# Side-chain preferences at a nanobody interface with the Obg domain

A tyrosine in a loop, with an aromatic ring for packing and a hydroxyl for hydrogen bonding, marks the site examined here. It belongs to the target, the Obg domain of the GTPase Obg from Mesomycoplasma hyopneumoniae, and shares the site with several strand residues and part of a helix. The binder is a nanobody of 123 residues. All structures and outcomes are computed rather than measured, with effects on binding inferred from models of the complex.

Target sequence: MRFVDYVSIEVVAGKGGDGIISFRREAHVDKGGPDGGDGGWGGSIYFVGDSGMNTLLPFYQTKKIFGYNGENGRPKRQTGANGKDIFIKVPLGTQVFLKKSLICDIILEKKYLIAKGGRGGLGNFHFRNSKNKAPRISENGELGQNFYLDLQLKVM

Starting nanobody sequence: QVQLQESGGGLVQAGGSLRLSCTTSGRIFNNYMISWFRQAPGEEREFVGAIILIADQTDYADSVKGRFTISRDNAKNTFYLQMNSLKTEDTAVYYCAALEGPPSRNANYADYWGQGTQVTVSS

This is the structural model for those sequences.
Amino acid sequence: MRFVDYVSIEVVAGKGGDGIISFRREAHVDKGGPDGGDGGWGGSIYFVGDSGMNTLLPFYQTKKIFGYNGENGRPKRQTGANGKDIFIKVPLGTQVFLKKSLICDIILEKKYLIAKGGRGGLGNFHFRNSKNKAPRISENGELGQNFYLDLQLKVM
Amino acid sequence: QVQLQESGGGLVQAGGSLRLSCTTSGRIFNNYMISWFRQAPGEEREFVGAIILIADQTDYADSVKGRFTISRDNAKNTFYLQMNSLKTEDTAVYYCAALEGPPSRNANYADYWGQGTQVTVSS
């Protein structure tokens, strides 16, 4: 049995989904108004303190952890689904460092946000106004947070 | 390389249960997503469920929530799909897949596939 008390990992929270450019298709109408839906939020990555866990061994050869991306928007003003959050168990007493700075000390059996997912982009429906009733623009989703972390388990 | 092999398919009556296995060979790291998909004749592959290994976290399609459960046995390098309360609509070839990268329900992102196992649910 191996005991691992230190690892380096990269966490990449999910990208927000893109908003889309779409227009209603109606009988006897040459051009319908905008109906592009918004993208969903990217999923976040959490650590959860776990009293039953006493080693960082699960992370030993895990180089990179990804969150779920949010889904793109769809026609008919349908918002894309949010990416699911991911909850990763770590031992109680795990310290999380970003560039040698302690950003989180996992001392309780609760969730700790590590990397936030990106915001979904707006579909073309949101850009309609009196001067542009059929806009051909939309907003891309935002990247999620991306961190290179050092995890240090304090043994007592 | 990762290789996947499904087993445990067969004929079962509606309302019954069946457990599929996906045995892996090659190196599976904790940053993988292991997924189950299914495909009925003439249809596209449909996401059934998945497990995110580093988080031990499962994700299920709405059509199977509450009826299907994914689990694993690390000592045997095997993932299971327990299927309860089976319906005739569950009839399909079931595939195990592995994805190294951002988790996704989209079959097009899977890196590795098994050969599939037939599940037939009779009324």

Residues are numbered sequentially along each chain, without an antibody numbering scheme. In the starting model, all three binding loops of the nanobody reach the target. In CDR1, Arg27 and Phe29 meet target Gln61, while Asn30 and Asn31 form hydrogen bonds to the target backbone. In CDR2, Ile52 rests on the target's loop tyrosine, Tyr68, and Ile54 lies against target Phe59, Ile65 and Ile88. Binder Gln57 bonds to the target backbone, and binder Asp59 forms a salt bridge with target Lys84. In CDR3, Pro102 and Pro103 together cover target Phe66 to Tyr68.

Each design makes one replacement in the baseline, meaning the best design up to that point, and is compared with it.

## The CDR3 periphery

The design with arginine in place of Asn108 is predicted to keep its affinity. Neither side chain makes a lasting contact with the target, so the added positive charge has no evident partner. A hydrogen bond from binder Asn31 to the backbone of target Lys64 disappears at no apparent cost. The starting sequence remains the baseline.

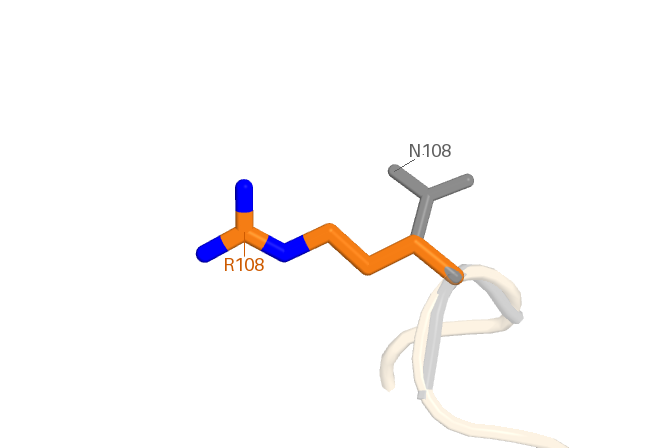
Arginine (orange) in place of binder Asn108 (gray), with no target residue, blue in these close-ups, near enough to be drawn. Throughout, dashed lines are the polar contacts of just the one model drawn; the discussion ignores those that don't recur across predictions.

Compared with the baseline, the binder carrying tyrosine in place of Ala110 shows a gain in predicted affinity. Neither residue engages the target steadily, so the contacts do not explain the gain. The larger ring might support the conformation of CDR3 from within the nanobody, although this is conjecture. Tyr110 is carried forward.

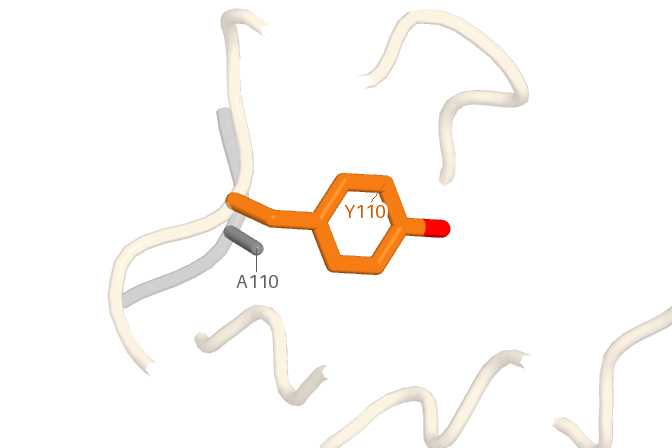
Tyrosine in place of binder Ala110, with no target residue close enough to appear.

## The CDR1 edge

Histidine in place of Asn31 is expected to give a slightly poorer binder than the baseline. The asparagine now only grazes target Thr62 and Lys64, and histidine extends this marginal contact to target Gln61 and Lys63. The bulkier ring thus seems to gain neighbours without finding a firm partner. Binder Arg105 also loses its proximity to the like-charged target Lys84, but any relief of repulsion brings no net benefit. The baseline is unchanged.

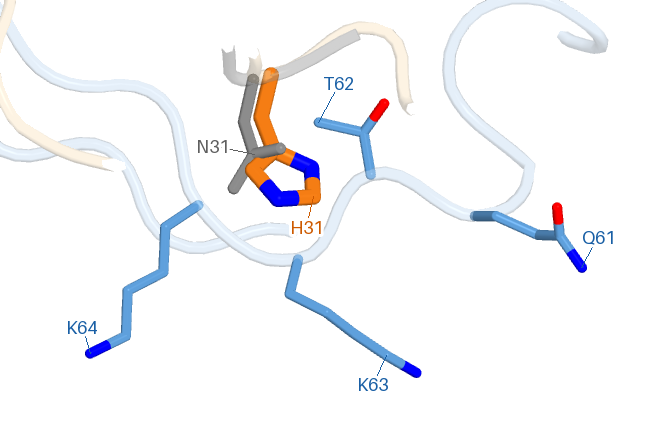
Histidine in place of binder Asn31, beside target Gln61, Thr62, Lys63 and Lys64.

The variant with proline in place of Phe29 gains affinity in the prediction. Phenylalanine lies against target Gln61, whereas proline has no persistent contact with the target, so that packing appears dispensable. Proline restricts backbone rotation and may favor a suitable shape of CDR1, an effect that the contacts alone cannot establish. Pro29 joins Tyr110 in the baseline.

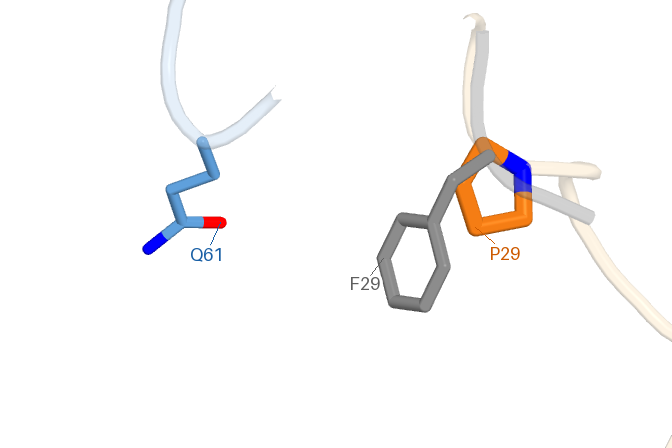
Proline in place of binder Phe29, shown with target Gln61.

Relative to this baseline, the binder with glycine in place of Asn31 shows essentially no change in computed affinity. Glycine still brushes target Thr62 but no longer reaches Lys64. Elsewhere, target Tyr68 loses its packing with binder Met33 and its hydrogen bond with binder Asp59. The even outcome suggests that the asparagine side chain contributes little on balance. The replacement is not adopted.

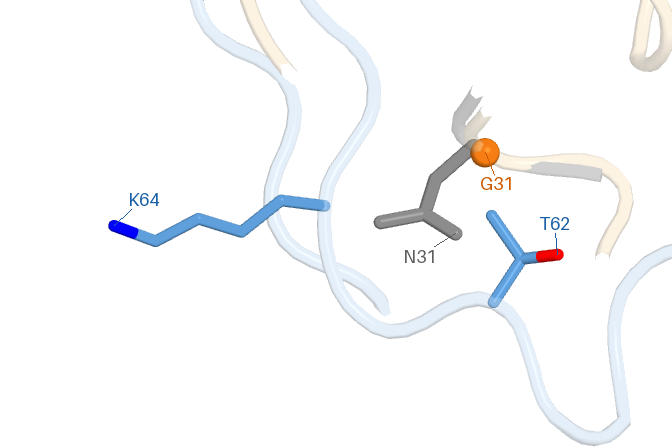
Glycine in place of binder Asn31, near target Thr62 and Lys64.

## Along the target strands

Isoleucine in place of Gln57 is predicted to make a far poorer binder than the baseline. The glutamine forms hydrogen bonds to the backbone of target Asp85 and Phe87, where a loop runs into a strand. With isoleucine, the nanobody cannot be placed reliably on the target. A hydrocarbon side chain has no means of replacing the bonds of an amide, which suggests that they help anchor CDR2. Gln57 is retained.

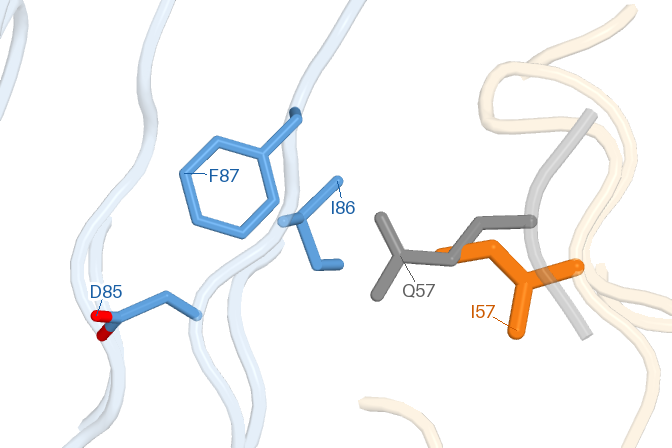
Isoleucine in place of binder Gln57, with target Asp85, Ile86 and Phe87.

The design with tyrosine in place of Pro102 loses predicted affinity. Proline sits against the ring of target Phe66, and tyrosine preserves that contact while also reaching target Val12 and Asn69. Binder Asp59, however, ceases to pack against target Lys84. The wider reach may fail to compensate for the loss of a compact, rigid residue suited to an aromatic face. The baseline keeps its proline.

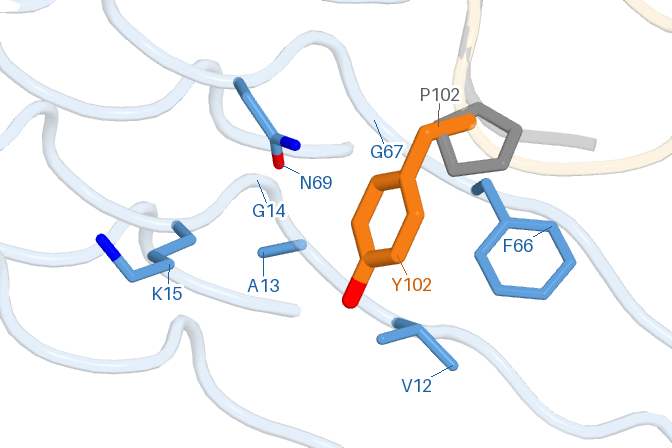
Tyrosine in place of binder Pro102, among target residues including Val12, Phe66 and Asn69.

Against the baseline, the binder carrying alanine in place of Asn31 shows a gain in modelled affinity. Alanine gives up the faint contacts with target Thr62 and Lys64 and makes no steady ones of its own. Its neighbour, binder Tyr32, now settles against target Thr62 and Ile65 and forms a hydrogen bond to the backbone of target Phe66. In exchange, binder Asn30 loses its bond to the backbone of target Pro58, binder Ile54 leaves target Ile65, and binder Asp59 loses its bond to target Tyr68.

The benefit therefore seems indirect. Alanine is smaller than asparagine or histidine but less flexible than glycine, a combination that may let CDR1 present Tyr32 to the strand. Ala31 enters the baseline alongside Pro29 and Tyr110.

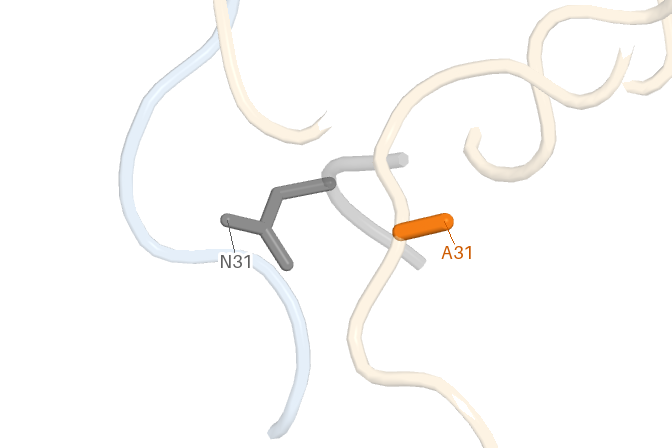
Alanine in place of binder Asn31, with the previous binder superimposed on the new pose and no target residue near enough to be drawn.

## The hydrophobic patch and its surroundings

Tryptophan in place of Ile54 is expected to yield a far weaker binder. In the current baseline, the isoleucine fits among target Pro58 and Phe59 of the helix, Thr62 of a loop and Ile88 of a strand. The tryptophan design has no dependable bound arrangement. Although the indole is largely hydrophobic, it is probably too bulky for this space, and it is set aside.

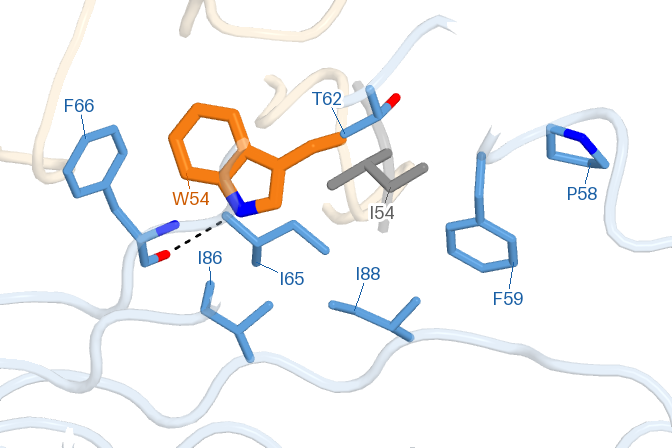
Tryptophan in place of binder Ile54, with target residues including Pro58, Phe59, Thr62 and Ile88.

The variant with valine in place of Ile52 keeps about the same predicted affinity. Valine is one carbon smaller, yet it contacts the same target residues, Tyr68 and Ile86, and binder Gln57 gains packing against the latter. Either branched aliphatic side chain appears adequate for this surface. With no clear advantage to valine, Ile52 stays.

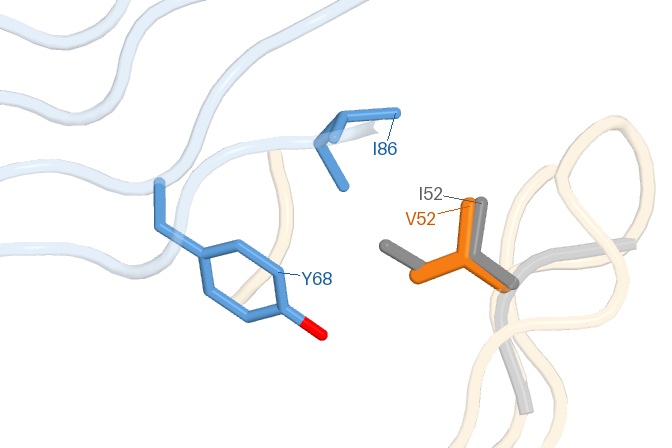
Valine in place of binder Ile52, next to target Tyr68 and Ile86.

In comparison with the baseline, the binder with glutamine in place of Ile54 shows a large loss of computed affinity. Glutamine touches target Thr62 and forms a hydrogen bond with it, but abandons target Pro58, Phe59 and Ile88. Binder Tyr32 also loses contact with target Thr62, while binder Asp59 regains its bond to target Tyr68. The added polar interactions appear to be a poor exchange for covering a nonpolar patch, and the replacement is dropped.

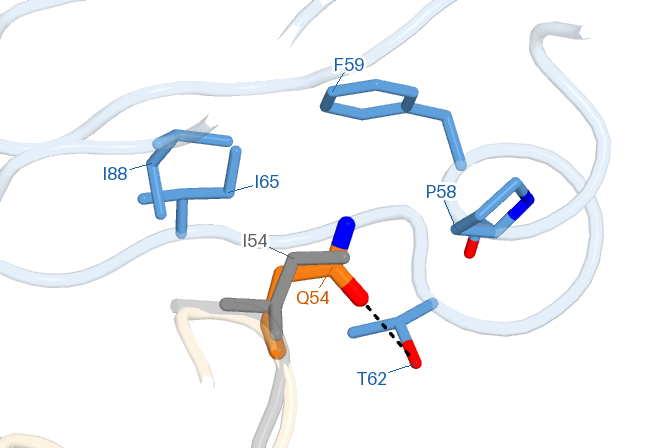
Glutamine in place of binder Ile54, shown with target Pro58, Phe59, Thr62, Ile65 and Ile88.

Arginine in place of Ile54 gives what is predicted to be a much poorer binder than the baseline. The position of the nanobody becomes uncertain, so no new contacts can be assigned with confidence. A long side chain ending in a charge is presumably costly to bury among the mostly nonpolar residues that surround the isoleucine. The baseline stands.

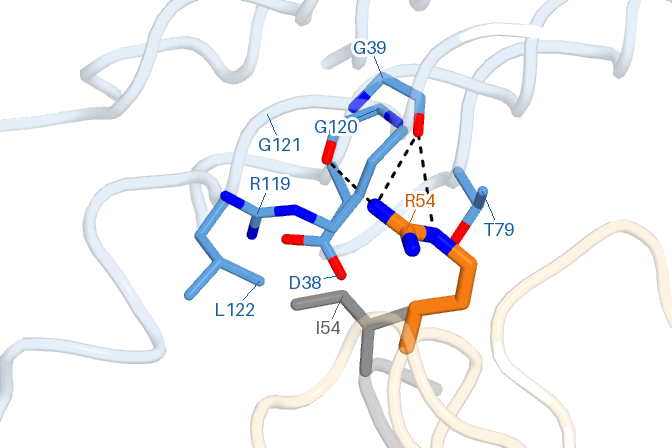
Arginine in place of binder Ile54, with the previous binder superimposed on the new pose and target residues including Asp38, Thr79, Arg119 and Leu122.

The design with leucine in place of Tyr32 is computed to lose affinity. Tyrosine lies against target Thr62, Ile65 and Phe66 and bonds to the backbone of the last, whereas leucine sustains no contact with the target. Binder Asn30 picks up a hydrogen bond to the backbone of target Gln61 and packing with target Thr62 and Lys63, but these do not make up the difference. Hydrophobicity alone seems insufficient here, and Tyr32 is kept.

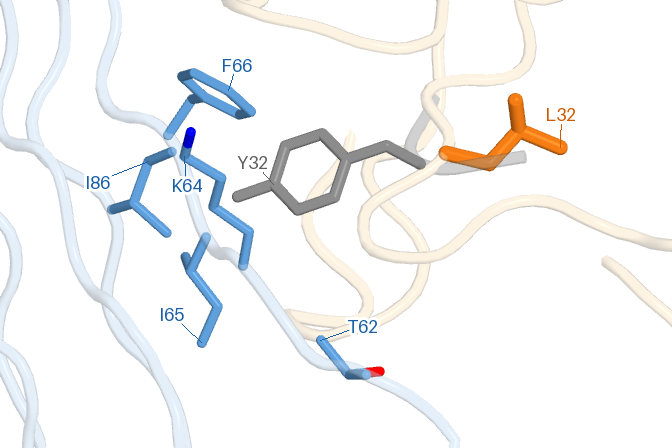
Leucine in place of binder Tyr32, with target Thr62, Lys64, Ile65, Phe66 and Ile86.

Set against the baseline, the binder carrying methionine in place of Ile54 shows a loss of predicted affinity. Methionine reaches the same target residues, Pro58, Phe59, Thr62 and Ile88, although binder Tyr32 loses its packing with target Thr62. The penalty is smaller than for tryptophan, glutamine or arginine, consistent with a patch that prefers a nonpolar group of moderate size. Branched isoleucine may fill it more snugly than flexible methionine, and it remains in place.

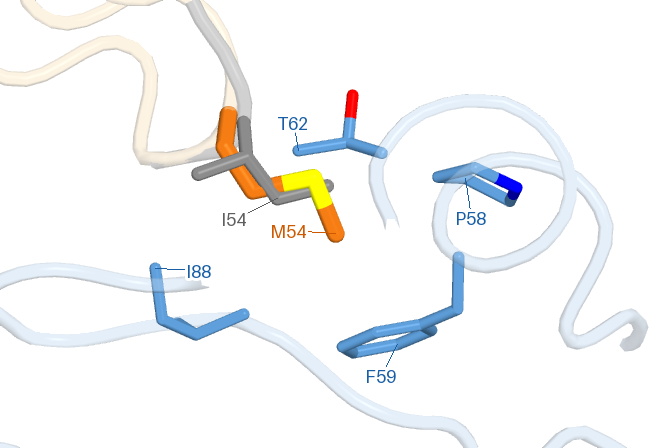
Methionine in place of binder Ile54, among target Pro58, Phe59, Thr62 and Ile88.

## The interface as a whole

The best design overall carries proline in place of Phe29, alanine in place of Asn31 and tyrosine in place of Ala110. It is predicted to bind far better than the starting nanobody, and its interface is modelled with confidence.

Final nanobody sequence: QVQLQESGGGLVQAGGSLRLSCTTSGRIPNAYMISWFRQAPGEEREFVGAIILIADQTDYADSVKGRFTISRDNAKNTFYLQMNSLKTEDTAVYYCAALEGPPSRNANYYDYWGQGTQVTVSS

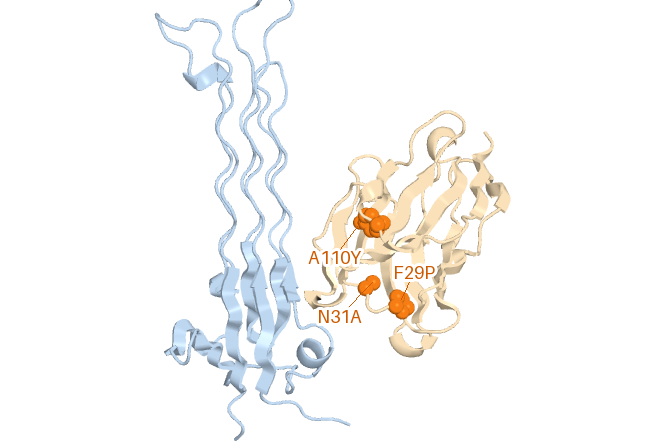
The final complex, with the target in pale blue, the binder in pale orange and the side chains that differ from the start as orange spheres.

None of the retained replacements contacts the target steadily, so their predicted benefit probably arises through the shape and placement of the loops. The predictions favor proline at binder position 29, tyrosine at 110, and alanine over asparagine, glycine or histidine at 31.

At the interface itself, the predictions favor a medium-sized, branched hydrophobic side chain at binder position 54 for the patch around target Phe59 and Ile88, and a hydrogen-bonding glutamine at 57 for the backbone of target Asp85 and Phe87. They also favor tyrosine at binder position 32 and proline at 102, both against target Phe66, while position 52 accepts isoleucine or valine. Binder Met33 and Pro103 cover target Tyr68, and binder Thr58 and Asp59 hold target Lys84 through a backbone hydrogen bond and a salt bridge, although no alternatives are tested at these positions. The changes the models most disfavor are bulk, polarity or charge at binder position 54 and a nonpolar replacement at 57, followed by a flexible chain at 54 and the loss of Tyr32 or Pro102.